# Nanobody substitutions at a helical surface of MtrA

The site on MtrA, a bacterial DNA-binding response regulator, posed a mixed chemical problem. Its helices displayed arginines and a glutamate right beside leucines, an isoleucine and a tyrosine, so a binder had to cover nonpolar surface without stranding nearby charges away from water. All structures and outcomes here were computed, and every statement about binding is a prediction from a modeled interface, not a measurement.

Target sequence: MHTPLILIVDDENRLRELIQRYLIQAGFRVAHAGDGLSALAQARTLRPDLIILDLMLPALDGFEVCRQLRTFSDAYILMLTAKVEEPDRVKGLEVGADDYLVKPFSPRELVARVRAMFRRPRQSGYIDEPSTMTVGPLTIDSESHTVRLDGVPINLTPLEYRLLTILAAAPGRVFSRAQLLDQVWGNNYFGDEHVLEVHIANLRKKLGDDPARPRFIFTVRSVGYRFGERT

Starting nanobody: QVKLEESGGGLVQAGGSLRLSCAASGSISSLDDVGWFRQAPGKEREFVADIDISDGDTYYADSVKGRFTIYRDNYKNTVYLQMNSLKPEDTAVYYCNAVRVDLLDAYWGQGTQVTVSS

The predicted pose of the binder on its target:
């Protein structure tokens, strides 16, 4: 049984000890880094499954740490922030974070959020299916979690990959915002619903999809999103 | 600031019992969680048991369920860990931990050695 490893990136403070205490209680393995450079080095060496990244880091901007992590890591990234303003939250998701949590937070809420991240994706559903799905110019390989557009590899985060596979598996079907939040972030999601819109926008950018003239992801006003029916 | 004093550790034969105590210097009712963690030589620290001060709910690691019981004494500012049916695998330093979430504080005791001989 694989025990997930979580890297806590926070300078030597009381918050790191608090988070570690509850993660150990929840059954996770925990490592820590006190600054951005140490975080990058440890993420390369330890290959954690999830990274909890505090934006208030010495030396290196927490947004820059996240951006650099994404050049080599596909771990889940949960940002911790004191910043409640929408532009800062959007900036974190745009540089590759999967979700965020505003301080002060409930430690049990943090653990629940972490557990929900590890419950995705579901593996049993496509083990019996062909490993490769082709929808127009897109090729999605479910065994390697790789995506190609016109034969060119596209680097998706785990959440972007999951969003794409859900939509592309049922072309033309409209998924409500609630359905997508439930299937991607898990049942009883309590976070900011804007997280979906940011991840859709990021996915569109990586697909080269223009929201004004979409090829792949279509907004259905007041309802949700759908994948194009055909090329 | 909360200080924690552990006691009750020692040497015991397999199958025996020990009771650990964690006495808090301040009011225990101001804490959110009080629990026990343990660390054997060369191993990572692991969870043993926790009591949620607000509602009295208890939580246990699978390895100790049915053998260990955590409880509090409201009047003595003390949390106890009753350890029954002890195994050599329970040998470790046991640490008390208390949390005040509103202050982002976690307090650790100095640890008490539990040694279970086979």
């Amino acid at each position: 049984m694989h025990t997930p490893l979580i890297l806590i990136v926070d300078d030597e403070n009381r918050l790191r000890e608090l988070i570690q205490r509850y993660l150990i209680q929840a059954g996770f393995r925990v490592a820590h880094a006190g600054d951005g450079l140490s975080a990058l080095a440890q993420a390369r060496t330890l290959r954690p499954d999830l990274i909890i990244l505090d934006l208030m880091l010495p030396a290196l901007d927490g947004f820059e740490v996240c951006r650099q992590l994404r050049t080599f890591s596909d771990a889940y990234i949960l940002m911790l922030t004191a910043k409640v303003e929408e532009p800062d939250r959007v900036k974190g998701l745009e540089v590759g974070a999967d979700d965020y949590l505003v301080k002060p937070f409930s430690p049990r809420e943090l653990v629940a959020r972490v557990r929900a991240m590890f419950r995705r994706p579901r593996q049993s559903g496509y083990i019996d299916e062909p490993s490769t799905m082709t929808v127009g110019p897109l090729t999605i390989d479910s065994e390697s979690h790789t995506v190609r557009l016109d034969g060119v590899p596209i680097n998706l985060t785990p959440l972007e990959y999951r969003l794409l596979t859900i939509l592309a598996a049922a072309p033309g079907r409209v998924f409500s915002r609630a359905q997508l939040l439930d299937q991607v972030w898990g049942n009883n999601y309590f976070g900011d619903e804007h997280v979906l819109e940011v991840h859709i926008a990021n996915l569109r950018k990586k697909l080269g999809d223009d929201p004004a003239r979409p090829r792949f992801i279509f907004t259905v006003r007041s309802v949700g999103y759908r994948f194009g029916e055909r090329t | 600031q909360v200080k924690l004093e552990e006691s009750g550790g020692g040497l015991v034969q397999a199958g025996g019992s020990l009771r650990l105590s964690c006495a808090a210097s301040g009011s225990i009712s101001s804490l959110d969680d009080v629990g026990w963690f343990r660390q054997a030589p060369g191993k990572e620290r692991e969870f043993v048991a926790d009591i949620d001060i607000s509602d009295g709910d208890t939580y246990y690691a699978d390895s100790v369920k049915g053998r260990f019981t955590i409880y509090r004494d409201n009047y003595k500012n003390t949390v106890y860990l009753q350890m029954n049916s002890l195994k050599p695998e329970d040998t470790a330093v046991y640490y008390c931990n208390a949390v005040r979430v509103d202050l982002l504080d976690a307090y650790w005791g100095q640890g008490t050695q539990v040694t279970v001989s086979s």

Residues are numbered sequentially along each chain, not by an antibody scheme. In the starting model, binder Asp33, Asp50 and Asp105 formed salt bridges with target arginines, while framework Phe37 and Phe47 lay against target Ile24. Each step was made from, and compared with, the best design so far, called the working design.

## 1. L104F

L104F was predicted to leave the stability of the complex essentially unchanged. In CDR3, Leu104 had only grazed target Arg14, Leu15 and Leu18, whereas the phenylalanine rested against target Leu15, Leu18 and Pro104. The added nonpolar contact brought no evident benefit, and the substitution was not kept.

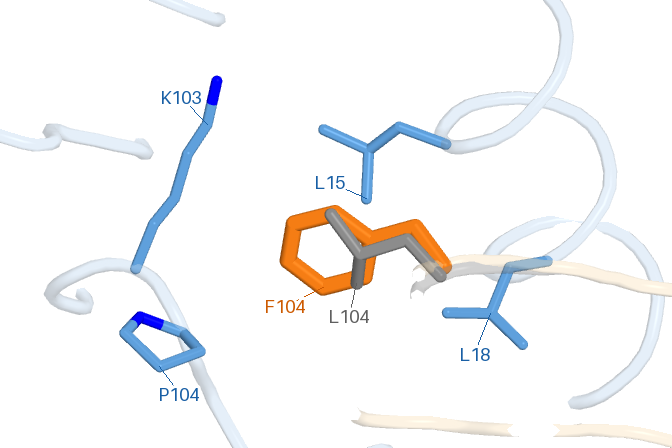
L104F, with the old side chain in gray, the new one in orange, and target Leu15, Leu18, Lys103 and Pro104 in blue. In every panel, a dashed line is a polar contact in that particular model; only those that persist from model to model count as bonds in the text.

## 2. V34P + V99W

V34P + V99W was predicted to destabilize the complex strongly and was discarded. CDR3 Val99 had nestled among target Leu18, Arg21 and Tyr22, and CDR1 Val34 had brushed Arg21. The variant could not be placed reliably. Tryptophan may have been too large for the space, or proline may have distorted the backbone.

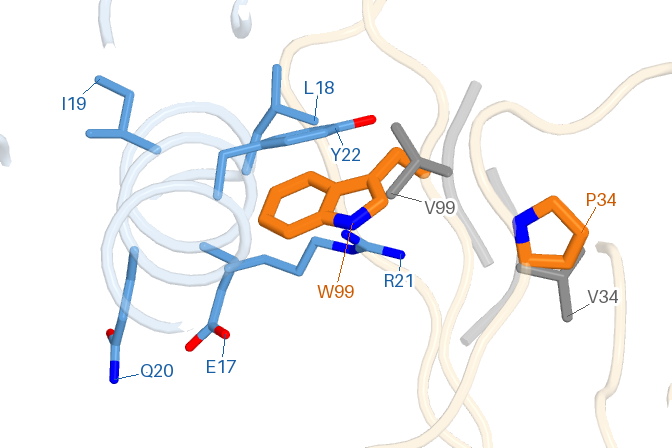
V34P + V99W overlaid on the earlier pose, with target residues Glu17 through Tyr22.

## 3. L104N

On its own, L104N was predicted to destabilize the complex severely. The binder's leucine had made only glancing contact with target Arg14, Leu15 and Leu18, yet the asparagine variant had no dependable binding geometry. A polar amide was plausibly a poor neighbor for the two target leucines, and Leu104 stayed.

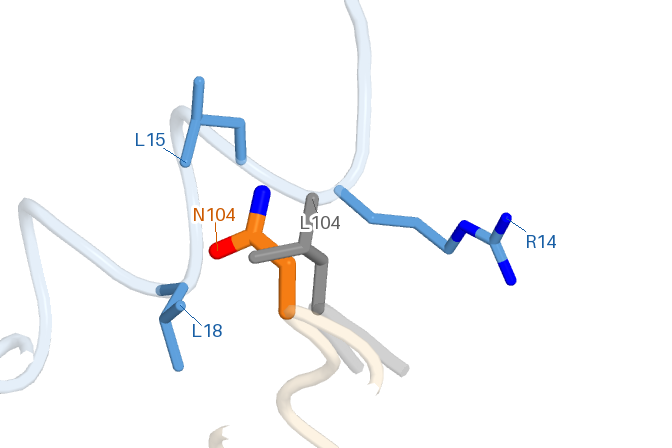
L104N superimposed on the earlier pose, beside target Arg14, Leu15 and Leu18.

## 4. D33Y + D50L + L103F

Together, D33Y + D50L + L103F were predicted to destabilize the complex greatly and were dropped. CDR1 Asp33 had hydrogen-bonded to target Tyr22 and paired with Arg108, CDR2 Asp50 had bridged target Arg21 and Arg108, and CDR3 Leu103 had scarcely reached target Arg14. No trustworthy pose emerged. Removing two carboxylates that faced arginines was a likely cause, although no substitution was tested alone.

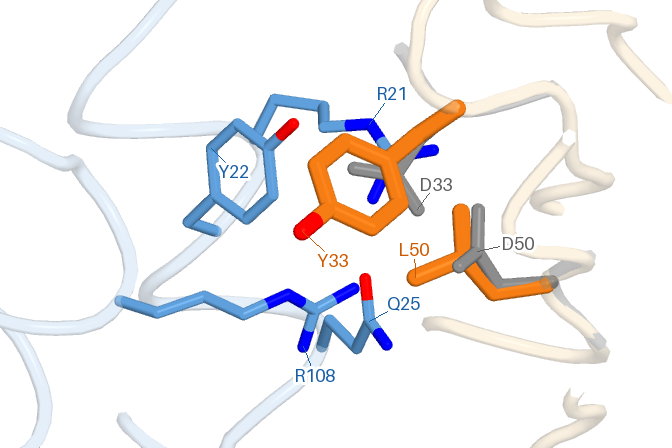
D33Y and D50L laid over the earlier pose, with target Arg21, Tyr22, Gln25 and Arg108.

## 5. D33G + V34I + L103M

The combination D33G + V34I + L103M was predicted to destabilize the complex, so the working design stood. Binder Val34 and Leu103 had been marginal contacts, while Asp33 had engaged target Tyr22 and Arg108 through a side chain that glycine lacks. That loss may explain the result, but the variant's placement was uncertain.

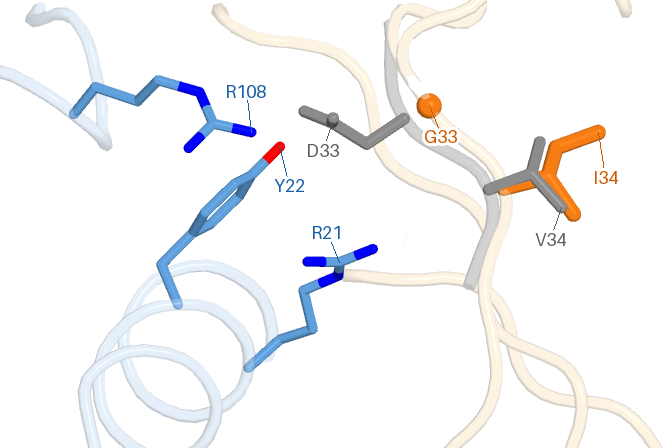
D33G and V34I mapped onto the earlier pose, near target Arg21, Tyr22 and Arg108.

## 6. D33Y + Y59S + L103Y

D33Y + Y59S + L103Y was predicted to destabilize the complex sharply and was set aside. CDR2 Tyr59 had lightly touched target Gln25 and Arg108, as binder Leu103 had touched Arg14. The new contacts could not be established. Every variant lacking Asp33 had fared poorly, suggesting that its salt bridge mattered, though other substitutions always accompanied its loss.

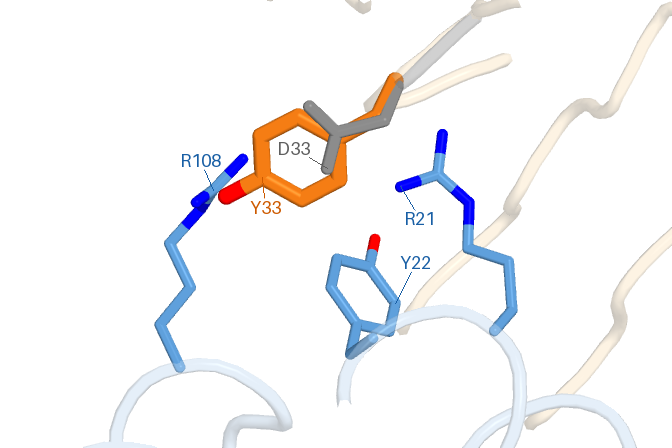
D33Y overlaid on the earlier pose, with target Arg21, Tyr22 and Arg108.

## 7. Y59R + L103K + D105S

Y59R + L103K + D105S was predicted to stabilize the complex, and this variant became the working design. Binder position 105 exchanged a salt bridge to target Arg14 for simple packing, Lys103 made no persistent contact, and Arg59 brought a positive charge close to target Arg108.

None of these changes looked favorable locally, and binder Asp33, Phe47 and Asp50 each lost some packing. However, binder Leu104 now settled against target Leu15 and Leu18. A better-seated CDR3 may have outweighed the costs, but no single substitution could be credited.

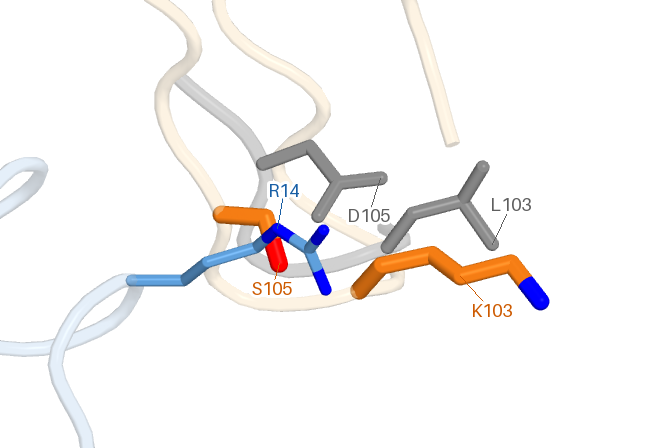
D105S and L103K beside target Arg14.

## 8. D50P + L104F + S105Q

Introducing D50P + L104F + S105Q was predicted to destabilize the complex strongly, and none was retained. Binder Asp50 had paired with target Arg21, Leu104 had covered target Leu15, Leu18 and Pro104, and Ser105 had leaned on target Arg14. The variant had no well-defined pose. Because L104F had been tolerated in the starting design, suspicion fell more on the proline, which removed a charge and constrained the backbone, though Gln105 could also have contributed.

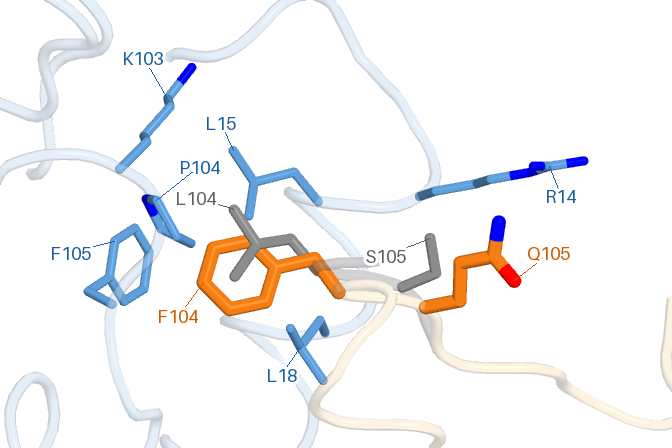
L104F and S105Q with target Arg14, Leu15, Leu18, Lys103, Pro104 and Phe105.

## 9. R59Y + S105E

The pair R59Y + S105E was predicted to stabilize the complex and was carried forward. Restoring binder Tyr59, which just reached target Gln25, removed the like charge near target Arg108. Glu105 formed a salt bridge with target Arg14 where serine had only packed. Binder Phe47 and Asp50 also regained their packing against target Ile24 and Gln25, respectively. Both substitutions improved the charge match, so either could have accounted for the gain.

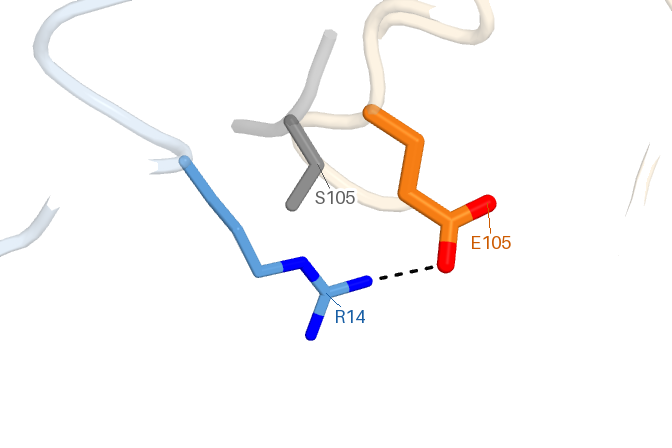
S105E next to target Arg14.

## 10. K103D

The single substitution K103D was predicted to destabilize the complex severely, and the lysine remained. Binder Lys103 had only skimmed target Arg14, and the aspartate variant could not be positioned with confidence. The contacts did not explain this, since an acid near an arginine would ordinarily seem favorable.

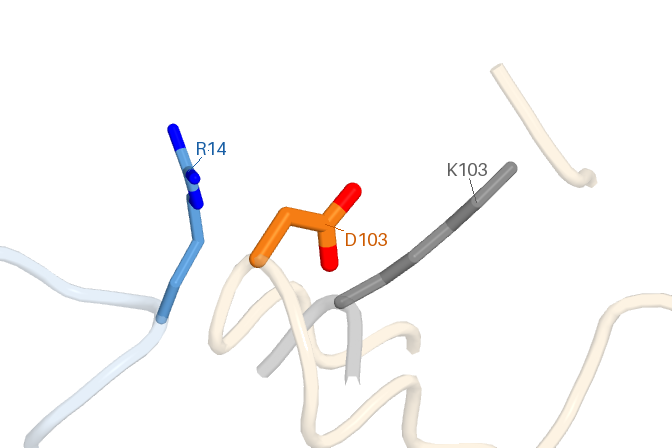
K103D with target Arg14.

## 11. A106L

A106L was predicted to stabilize the complex and joined the working design. In CDR3, Ala106 had hardly reached target Glu17, whereas leucine lay against target Leu18 and Arg21. Binder Lys103 and Leu104 also gained backbone hydrogen bonds to target Arg14, although Asn97 lost its packing against Arg21. The branched side chain probably filled space beside the target leucine and the arginine's aliphatic stem, which may have steadied the loop.

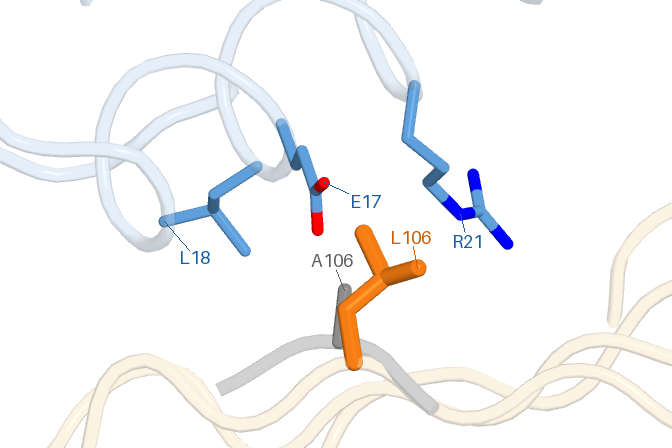
A106L among target Glu17, Leu18 and Arg21.

## 12. L106Y

At the same position, L106Y was predicted to destabilize the complex greatly and was not adopted. The tyrosine contacted target Arg14 and Glu17 in place of Leu18 and Arg21. Its rigid, bulkier ring apparently did not fit where leucine had, giving up that nonpolar contact for a more charged neighborhood.

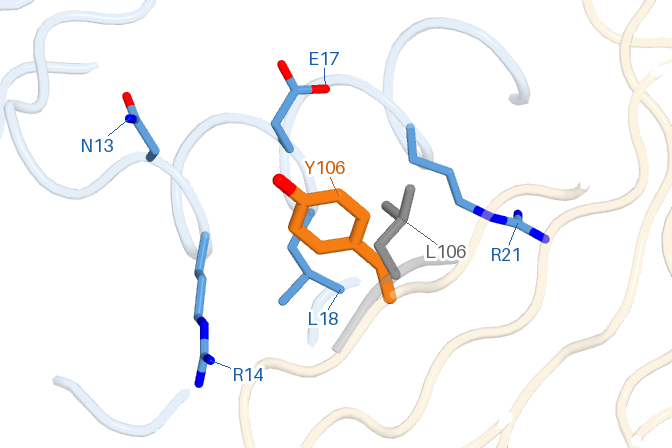
L106Y with target Asn13, Arg14, Glu17, Leu18 and Arg21.

## 13. R100D + L106Q

Made together, R100D + L106Q were predicted to destabilize the complex and were discarded. Neither residue at binder position 100 had a lasting target contact. Gln106 still lay against target Leu18 and Arg21 and added a hydrogen bond to the Glu17 backbone. However, both CDR3 backbone hydrogen bonds to target Arg14 disappeared, as did the contact of binder Phe37 with target Ile24. Glutamine may have suited this patch less well than leucine, though the charge reversal at position 100 could also have disturbed the loop.

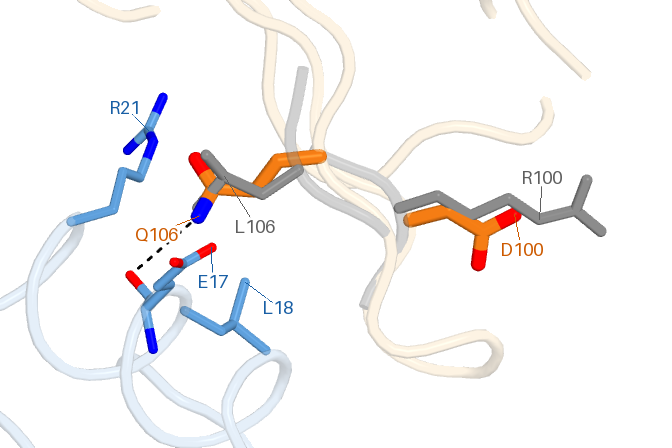
L106Q and R100D, shown with target Glu17, Leu18 and Arg21.

## 14. D50E + K103L

D50E + K103L was predicted to destabilize the complex, leaving the working design as it was. Binder Glu50 kept the salt bridges to target Arg21 and Arg108 and traded packing against Gln25 for a hydrogen bond. Binder position 103 lost its backbone hydrogen bond to target Arg14, and Phe47 came away from target Ile24, while Leu106 gained contact with target Glu17. The longer acid may have shifted the framework, or leucine may have reshaped CDR3; the two effects were not separated.

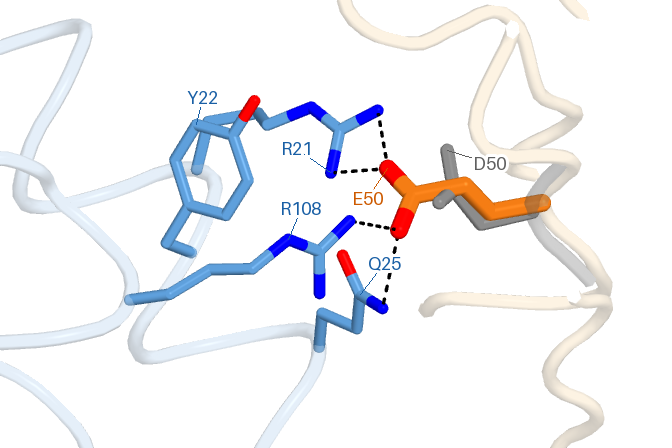
D50E with target Arg21, Tyr22, Gln25 and Arg108.

## The resulting design

The best design came from step 11 and carried L103K + D105E + A106L relative to the start. Its complex was predicted to be far more stable than the starting one, and its interface was modeled with confidence.

Final sequence: QVKLEESGGGLVQAGGSLRLSCAASGSISSLDDVGWFRQAPGKEREFVADIDISDGDTYYADSVKGRFTIYRDNYKNTVYLQMNSLKPEDTAVYYCNAVRVDKLELYWGQGTQVTVSS

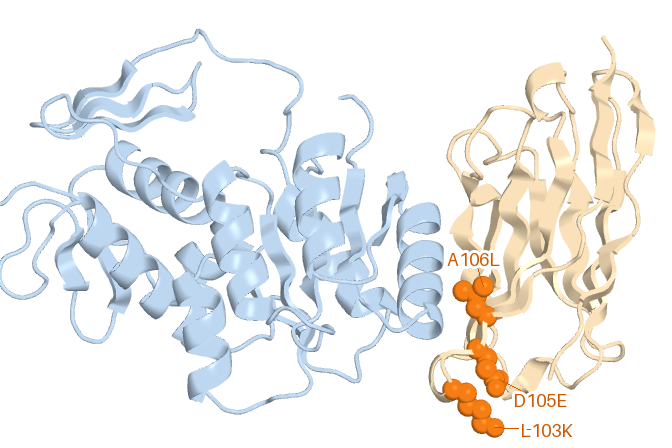
The final complex, with the target in pale blue, the binder in pale orange and the side chains that differ from the start as orange spheres.

## What this surface wants from a binder

The predictions favored aspartates at binder positions 33 and 50, facing target Arg108 and Arg21, with binder Asp52 also pairing with Arg108 in the final model. Binder Phe37 and Phe47 covered target Ile24, while compact aliphatic residues, Val99, Val101 and Leu106, covered the patch around target Leu18, Arg21 and Tyr22. Leu106 was the only gain traced to one substitution.

Near target Arg14, the predictions favored a CDR3 with Lys103, a nonpolar residue at 104 and Glu105. Backbone hydrogen bonds carried this contact in the final model, where the Glu105 salt bridge was no longer among the main interactions.

The clearest things to avoid were aspartate at 103, asparagine at 104 and tyrosine at 106, each strongly disfavored on its own. Removing Asp33 or Asp50, introducing prolines, enlarging Val99 and placing glutamine at 106 were also disfavored, though they were only tested in combinations.